# Designing a minibinder for MsrA, substitution by substitution

The target is peptide methionine sulfoxide reductase MsrA from *Ureaplasma urealyticum* serovar 10.

Target sequence: MVKSIWVAGGCFWGIQKYFDSIKGVRHTIVGYSQGNVINPSYEQVCTQTTNHTETVQVDYDDRFVSLTSILEHLYQIIDPFSLNKQGEDIGNQYRSGIYYVDHEDALIIKNFLLQKQNQTSKKIMIEVHKLHNFNIAEEYHQKYLDKNPNGYCHVNLSLSKKRFN

Starting binder sequence: MKFEKNYDLIYKAVKKAKKKRGGRSAQLIMRVQEYVLRKLGITNDEDANEVFQMVDEIFNELKKEKQ

Predicted complex (target, then binder):
């Protein structure tokens, strides 16, 4: 069954490229979510006044990859303790988050993060909310690193080969 | 190739942007991209992607000079 989850962890160029390489991920879309403006421009989001974060919709086939595996991948490639920044990108639009539509997914996400929190004394700054106001980003942002292989990327793309049980 | 004549315009935009913030961030790159698209009147994806490759190359070149 193809399911969707929305993840945020800094610049969506690198996050999209990473998840596109995972077996069982069927499709990804970059956009903005959790903010109070419909169809925002990139410039509006960068003002940090809209509350939007750069977000990637991940459509996955649950026969090949589990939600928990997707969460492990996200956790592995971002700094889970960073507030409002990732890599060189600073601003509330670069905050980390996991956004859901199904209540069963919310339970899985919250249990996942509880287990991670129990393994560290640092506060995990990945927010968890029901998806709100997802807006697809400009076409030139879609698949940016496929179109521009030498472009900016804040994640280690080689980590996508790791398998999670 | 199609935008070779525009190299100086793009280079100056990248260099001006780097002066203001230093380093290389997604926000900085995207700001330069939007400026160049407007300045050159580019509205189609193929032309945009060619200009974005030039922007990325110039950012990468200027990063090497800083070491």
């Amino acid at each position: 069954m193809v399911k969707s989850i929305w993840v945020a962890g800094g610049c969506f160029w690198g996050i999209q490229k990473y998840f596109d390489s995972i077996k069982g991920v069927r499709h990804t879309i970059v956009g903005y979510s959790q903010g109070n403006v419909i169809n925002p421009s990139y410039e509006q989001v960068c003002t940090q006044t809209t509350n939007h974060t750069e977000t990637v919709q991940v459509d996955y086939d649950d026969r090949f990859v589990s939600l928990t595996s997707i969460l492990e991948h996200l956790y592995q490639i971002i700094d889970p303790f960073s507030l409002n920044k990732q890599g060189e990108d600073i601003g509330n639009q670069y905050r980390s988050g996991i956004y859901y539509v199904d209540h069963e997914d919310a339970l899985i996400i919250k249990n996942f993060l509880l287990q991670k929190q129990n393994q560290t004394s640092k506060k995990i700054m990945i927010e968890v909310h029901k998806l709100h106001n997802f807006n697809i980003a400009e076409e030139y942002h879609q698949k940016y690193l496929d179109k521009n292989p030498n472009g900016y990327c804040h994640v280690n793309l080689s980590l996508s080969k790791k398998r999670f049980n | 190739m199609k935008f070779e004549k525009n190299y100086d315009l793009i280079y100056k935009a990248v260099k001006k942007a780097k002066k203001k913030r230093g380093g290389r961030s997604a926000q900085l790159i995207m700001r330069v991209q939007e400026y160049v698209l407007r300045k050159l009147g580019i509205t189609n994806d193929e032309d945009a992607n060619e200009v974005f490759q030039m922007v990325d190359e110039i950012f990468n070149e200027l990063k090497k000079e800083k070491q």

Every structure and binding outcome here is computed, and none has been measured.

## Trial 1

How does p.Glu34Asp/p.Phe52Lys affect binding strength? These binder residues, in helices 2 and 3, have no reliable contacts because the starting design's placement is uncertain.

Prediction: Binding strength decreases. The variant also fails to dock convincingly, so contacts cannot explain the drop. The starting design remains the parent sequence.

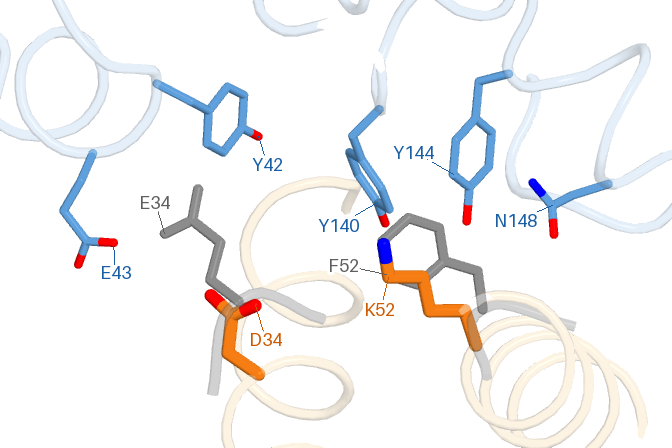
p.Glu34Asp/p.Phe52Lys near target Tyr42, Glu43, Tyr140 and Tyr144, with old side chains gray, new ones orange and target residues blue. The close-ups each come from a single predicted structure, whose polar contacts are dashed; the text counts only contacts that most of the models share.

## Trial 2

Will p.Arg24Val/p.Ala26Gln bind worse? Arg24 lies in a loop and Ala26 in helix 2, neither with a known partner.

Prediction: No, far better, and this becomes the parent sequence. Val24 rests against target Tyr152. Gln26 fits among target Cys11, Trp13, Tyr42 and Tyr152, hydrogen-bonding to Tyr42, Glu54 and Tyr94, while its backbone bonds to Asp89. Glutamine's amide both donates and accepts hydrogen bonds, which plausibly anchors the binder in this pocket, though Val24 may share the credit.

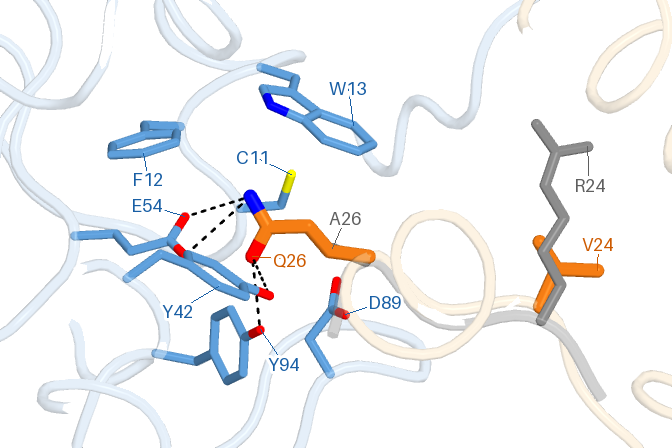
p.Arg24Val/p.Ala26Gln with target Cys11, Trp13, Tyr42, Glu54, Asp89 and Tyr94.

## Trial 3

What would you expect from p.Gln26Met/p.Ile29Trp? Gln26 holds the pocket's hydrogen bonds, and Ile29, also in helix 2, lies against target Trp13 and Tyr152.

Prediction: Probably much weaker binding. The binder no longer has a dependable position. Methionine cannot reproduce the amide's bonds, and tryptophan may crowd its aromatic neighbours; either could be responsible.

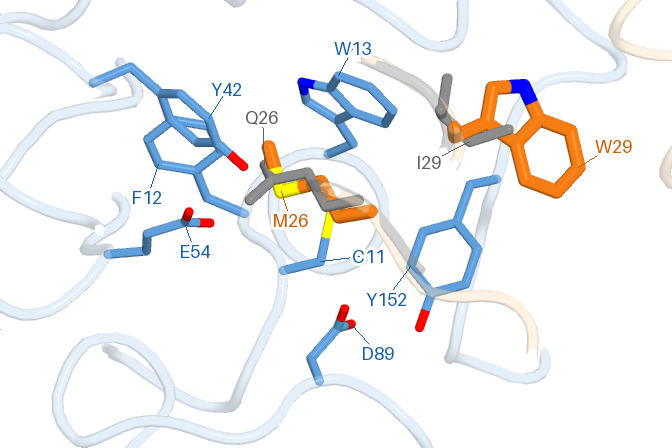
p.Gln26Met/p.Ile29Trp with target Cys11, Trp13, Tyr42, Glu54 and Tyr152.

## Trial 4

What does p.Glu34Leu/p.Asp56Asn do to complex formation? Glu34 has no lasting partner, while Asp56, in helix 3, touches target Asn150 and Gly151.

Prediction: Complex formation is favoured, and both substitutions enter the parent sequence. Leu34 meets target Glu43 and Tyr140, and Asn56 hydrogen-bonds to target Tyr144 and Asn148. Binder Gln26 gains packing with Tyr94, as does Phe52 with Tyr144, while Val24 leaves Tyr152 and Gln33 loses a bond to Tyr140. Leucine probably helps by covering a ring and removing negative charge near Glu43, and asparagine by adding a hydrogen-bond donor. Their contributions cannot be separated.

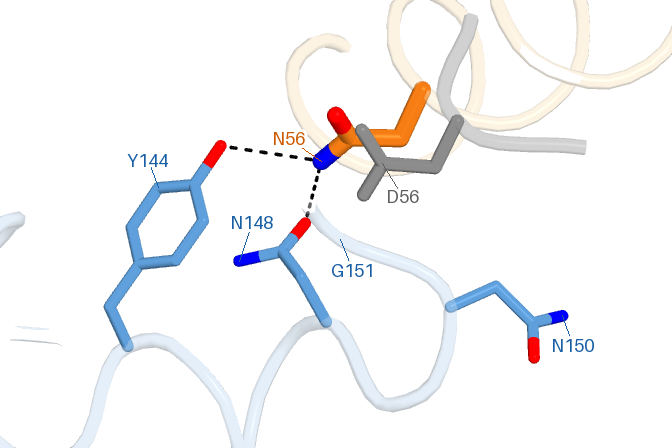
p.Asp56Asn with target Tyr144, Asn148, Asn150 and Gly151.

## Trial 5

How does p.Gln26Gly/p.Gln33Ala affect binding strength? Gln26 fills the pocket, and Gln33, further along helix 2, hydrogen-bonds to target Tyr144.

Prediction: Binding strength decreases sharply. Gly26 keeps only the backbone bond to target Asp89, and Ala33 finds no steady partner. Binder Gln27 gains a backbone bond to Asp89, but Gln53 loses its bond to target Lys147. Emptying the pocket is a likely cause, alongside the loss at 33.

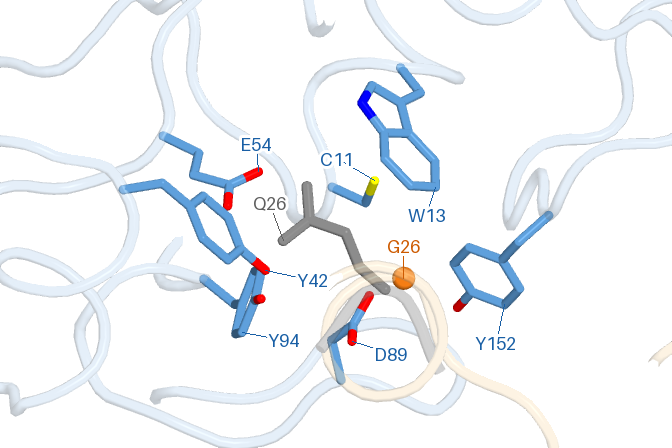
p.Gln26Gly with target Cys11, Trp13, Tyr42, Glu54, Tyr94 and Tyr152.

## Trial 6

Will p.Asn49Asp/p.Phe52Asn bind worse? In helix 3, Asn49 grazes target Lys147 and Asn148, while Phe52 sits against target Tyr140 and Tyr144.

Prediction: Yes, far worse. Asp49 only brushes Asn148, and Asn52 only skims Tyr140 and Asn148. Binder Leu34 also loses both partners. A small polar group seems a poor replacement for the ring, although the new charge at 49 may contribute.

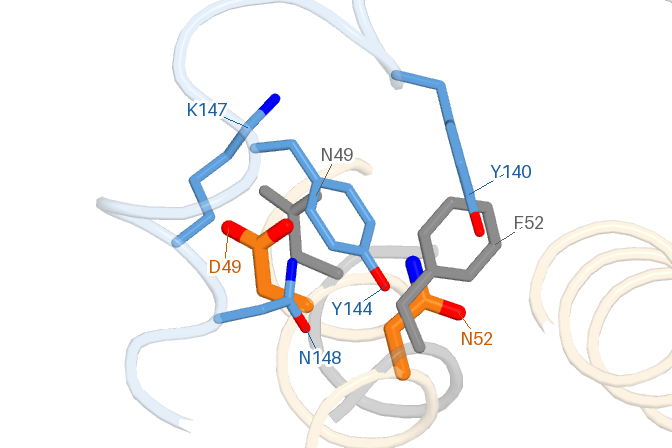
p.Asn49Asp/p.Phe52Asn with target Tyr140, Tyr144, Lys147 and Asn148.

## Trial 7

What would you expect from p.Lys12Glu/p.Glu57Ala? Neither Lys12, in helix 1, nor Glu57, in helix 3, consistently touches the target.

Prediction: Probably little change, and the parent sequence stays. The replacements make no steady contacts either, which likely explains the tolerance. Binder Ile29 slips off target Trp13 without evident cost.

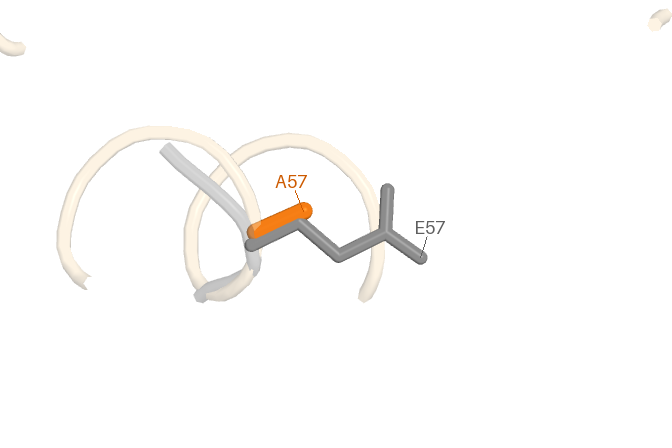
p.Glu57Ala, with no target residue close enough to draw.

## Trial 8

What does p.Phe52Asn/p.Gln53Arg do to complex formation? Phe52 contacts target Tyr140 and Tyr144. Gln53 hydrogen-bonds to the backbone of target Lys147, and through its own backbone to Asn148.

Prediction: Complex formation is disfavoured. Arg53 preserves those bonds and adds packing with Asn148. Asn52 touches and bonds to Tyr140 but gives up Tyr144, and binder Leu34 again loses its partners. The new polar contact apparently cannot replace the hydrophobic ones.

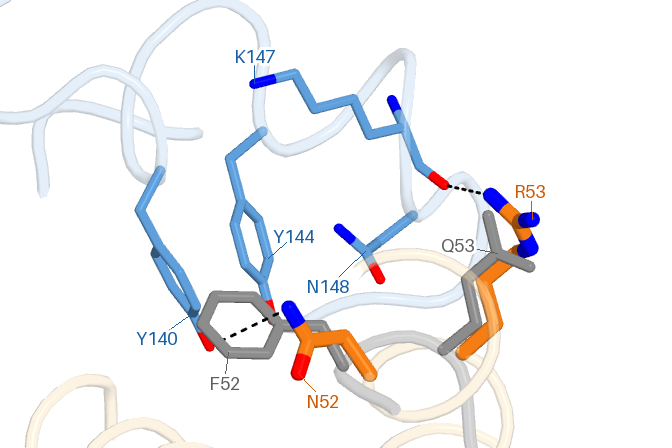
p.Phe52Asn/p.Gln53Arg with target Tyr140, Tyr144, Lys147 and Asn148.

## Trial 9

How does p.Gln33Lys/p.Asn49Ser affect binding strength? Gln33 bonds to target Tyr144, and Asn49 lightly touches target Lys147 and Asn148.

Prediction: Binding strength decreases greatly. Lys33 retains the bond, while Ser49 loses touch. Elsewhere, binder Gln26, Leu34 and Phe52 separate from target Tyr152, Tyr140 and Tyr144, respectively. That looser aromatic packing may outweigh new helix 3 contacts with target Asn148 and Asn150, but which substitution causes it is unclear.

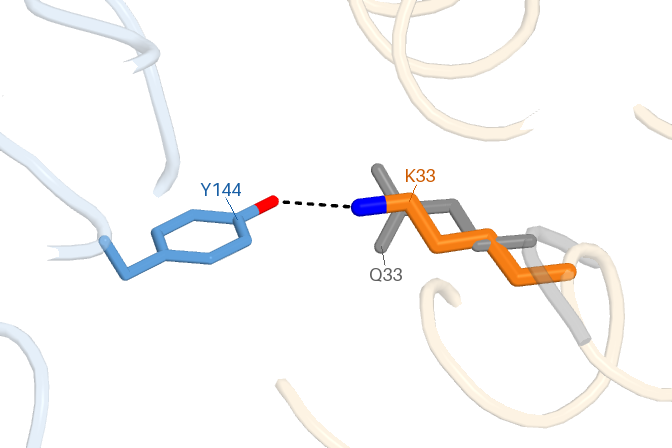
p.Gln33Lys with target Tyr144.

## Trial 10

Will p.Arg31Lys/p.Gln53Arg bind worse? Arg31, in helix 2, has no regular partner; Gln53 bonds to target Lys147 and Asn148.

Prediction: No, about equally, so the parent sequence stands. Lys31 keeps the charge and remains unengaged. Arg53 maintains the bonds, and its extra packing against Asn148 brings no apparent benefit.

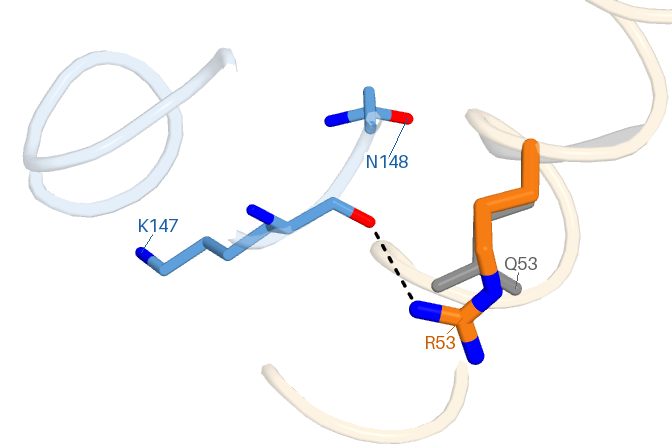
p.Gln53Arg with target Lys147 and Asn148.

## Trial 11

What would you expect from p.Val14Thr/p.Gln53Arg? Val14, in helix 1, makes no lasting target contact, and Gln53 has its bonds to target Lys147 and Asn148.

Prediction: Probably no real change, and neither substitution is kept. Thr14 stays unengaged, while Arg53 behaves as before. Arginine thus looks neutral at 53, pointing to p.Phe52Asn as the liability in trial 8.

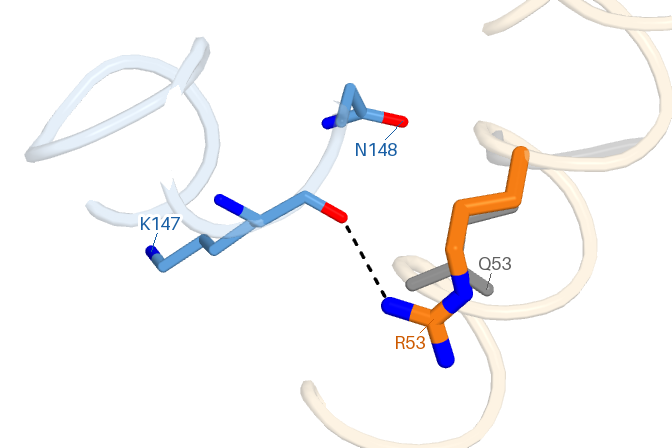
p.Gln53Arg beside target Lys147 and Asn148.

## Trial 12

What does p.Gly23His/p.Leu37Phe do to complex formation? Loop residue Gly23 brushes target Glu88, and Leu37, in helix 2, has no steady partner.

Prediction: Complex formation is disfavoured. His23 settles against Glu88 and Phe37 against target Tyr140. However, binder Leu34 loses Tyr140, Ile29 loses target Tyr152, and Gln33 loses its bond to Tyr144. Binder Asp45 also presses against the similarly charged target Glu139. The added bulk seems to displace better contacts.

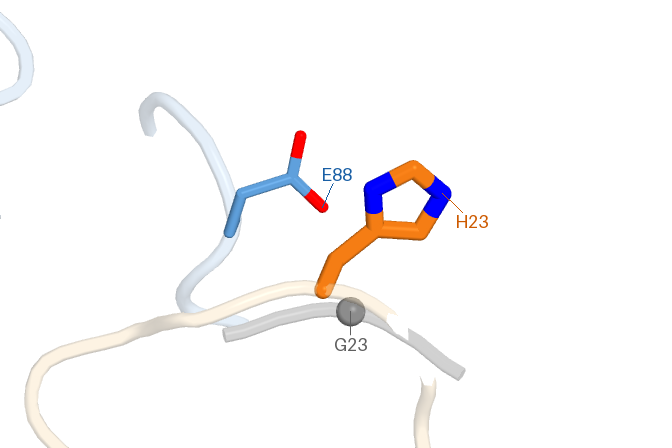
p.Gly23His with target Glu88.

## Trial 13

How does p.Phe52Ile/p.Asn60Ala affect binding strength? Phe52 touches target Tyr140 and Tyr144, while Asn60, later in helix 3, bonds to the backbone of target Asn150.

Prediction: Binding strength decreases substantially. Ile52 reaches only Tyr140, and Ala60 merely grazes Asn150. The binder shifts, losing Leu34's contacts and Gln26's packing with target Tyr152. Both the missing ring and the missing hydrogen bond could matter.

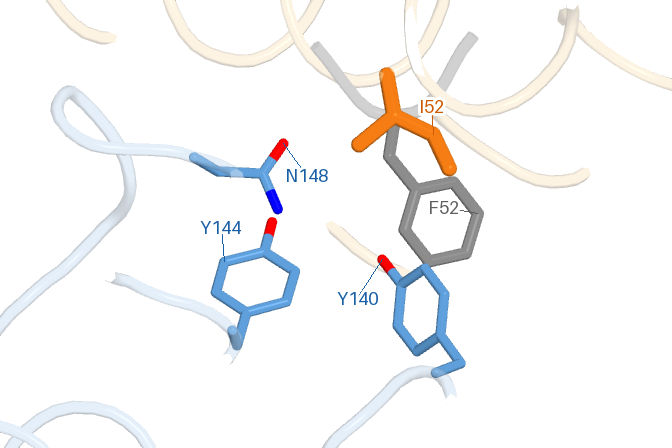
p.Phe52Ile with target Tyr140, Tyr144 and Asn148.

## Trial 14

Will p.Gln27Tyr/p.Met30Asn bind worse? In helix 2, Gln27 touches target Cys46, and Met30 nestles among target Trp13, Tyr42, Tyr140 and His141.

Prediction: Yes, much worse. No reliable binding arrangement emerges. Short, polar asparagine probably cannot fill the aromatic hollow as flexible methionine does, and tyrosine may be too bulky at 27.

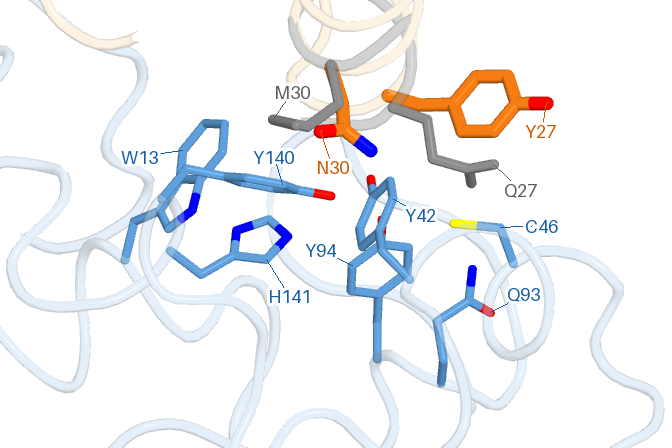
p.Gln27Tyr/p.Met30Asn laid onto the parent sequence's pose, with target Trp13, Tyr42, Cys46, Tyr140 and His141.

## Trial 15

What would you expect from p.Gln27Met/p.Phe52Tyr? Gln27 contacts target Cys46, and Phe52 contacts target Tyr140 and Tyr144.

Prediction: Probably far weaker binding. Met27 keeps Cys46, but Tyr52 holds only Tyr140. Binder Gln26 loses packing with target Tyr94 and Tyr152, and Met30 with Trp13. Either substitution may unseat helix 2, so an aromatic ring at 52 is no guarantee.

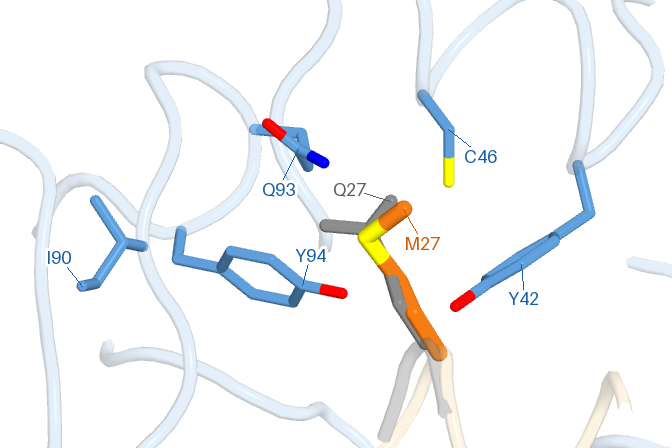
p.Gln27Met with target Tyr42, Cys46, Ile90, Gln93 and Tyr94.

## Trial 16

What does p.Gln27Asn/p.Met30Gln do to complex formation? Gln27 lies against target Cys46, and Met30 occupies the aromatic hollow.

Prediction: Complex formation is strongly disfavoured, and the binder's placement becomes uncertain. Glutamine roughly matches methionine's length, suggesting that nonpolar character matters at 30, though shortening residue 27 could also be responsible.

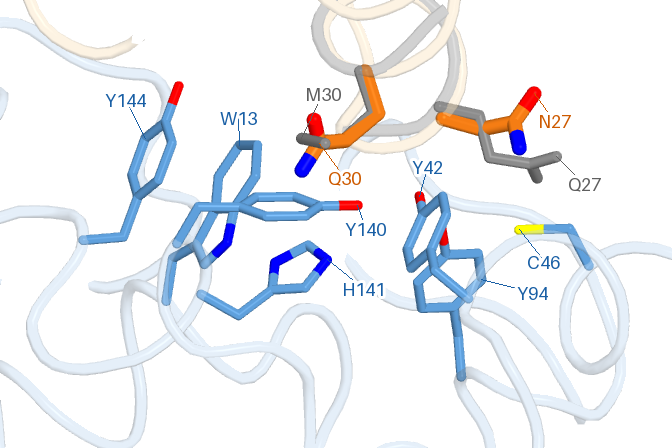
p.Gln27Asn/p.Met30Gln with target Trp13, Tyr42, Cys46, Tyr140 and His141.

## Trial 17

How does p.Gln33Pro/p.Gln53Arg affect binding strength? Gln33 bonds to target Tyr144, and Gln53 to target Lys147 and Asn148.

Prediction: Binding strength decreases. Pro33 has no steady partner, Arg53 only skims Asn148, and binder Asn60 loses its bond to target Asn150. Binder Leu34 trades target Tyr140 for Tyr42. Since Arg53 is tolerated in trials 10 and 11, proline is the likelier cause, perhaps by distorting helix 2.

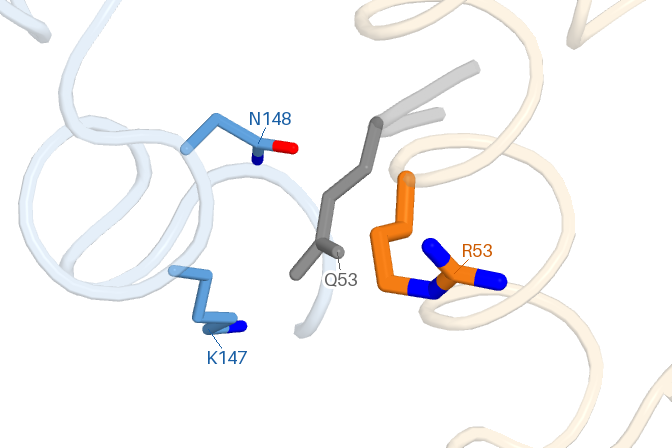
p.Gln53Arg with target Lys147 and Asn148.

## Trial 18

Will p.Gln27Arg/p.Leu34Val bind worse? Gln27 touches target Cys46, and Leu34 touches target Glu43 and Tyr140.

Prediction: Yes, far worse. Arg27 still meets Cys46, but Val34 loses both partners, and binder Phe52 leaves target Tyr144. Valine may be too short, although the new charge at 27 could also hurt.

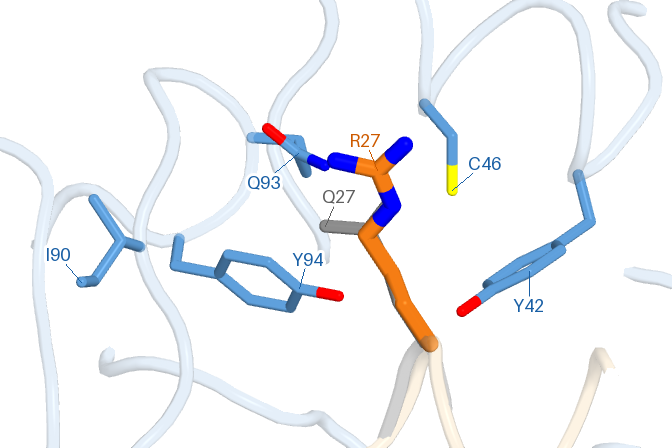
p.Gln27Arg with target Tyr42, Cys46, Ile90, Gln93 and Tyr94.

## The resulting design

The best design comes from trial 4 and carries p.Arg24Val/p.Ala26Gln/p.Glu34Leu/p.Asp56Asn. It is predicted to bind far better than the start, with a confidently modelled interface.

Final binder sequence: MKFEKNYDLIYKAVKKAKKKRGGVSQQLIMRVQLYVLRKLGITNDEDANEVFQMVNEIFNELKKEKQ

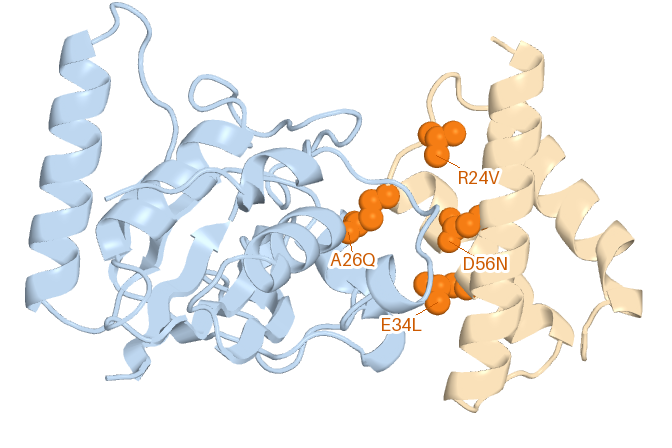
The whole final complex, with the target pale blue, the binder pale orange and side chains that differ from the start as orange spheres.

## What this target wants

Because substitutions come in pairs, preferences at single positions are inferences.

On binder helix 2, the predictions favour glutamine at 26, bonding to target Tyr42, Glu54 and Tyr94. They favour nonpolar side chains against the target's rings: Ile29 by Trp13 and Tyr152, Met30 in the aromatic hollow, and Leu34 on Tyr140. Glutamine also fares best at 27, beside target Cys46, and at 33, bonding to Tyr144.

On helix 3, they favour phenylalanine at 52, spanning target Tyr140 and Tyr144. Polar side chains suit the target's 147–150 stretch: glutamine or arginine at 53, and asparagine at 56 and 60. Binder positions 12, 14, 31 and 57 tolerate the changes tried.

The predictions argue against removing the amide at 26, putting polar residues at 30 or 52, shortening residue 34, placing proline in helix 2, and adding bulk at 23 and 37 that displaces existing contacts.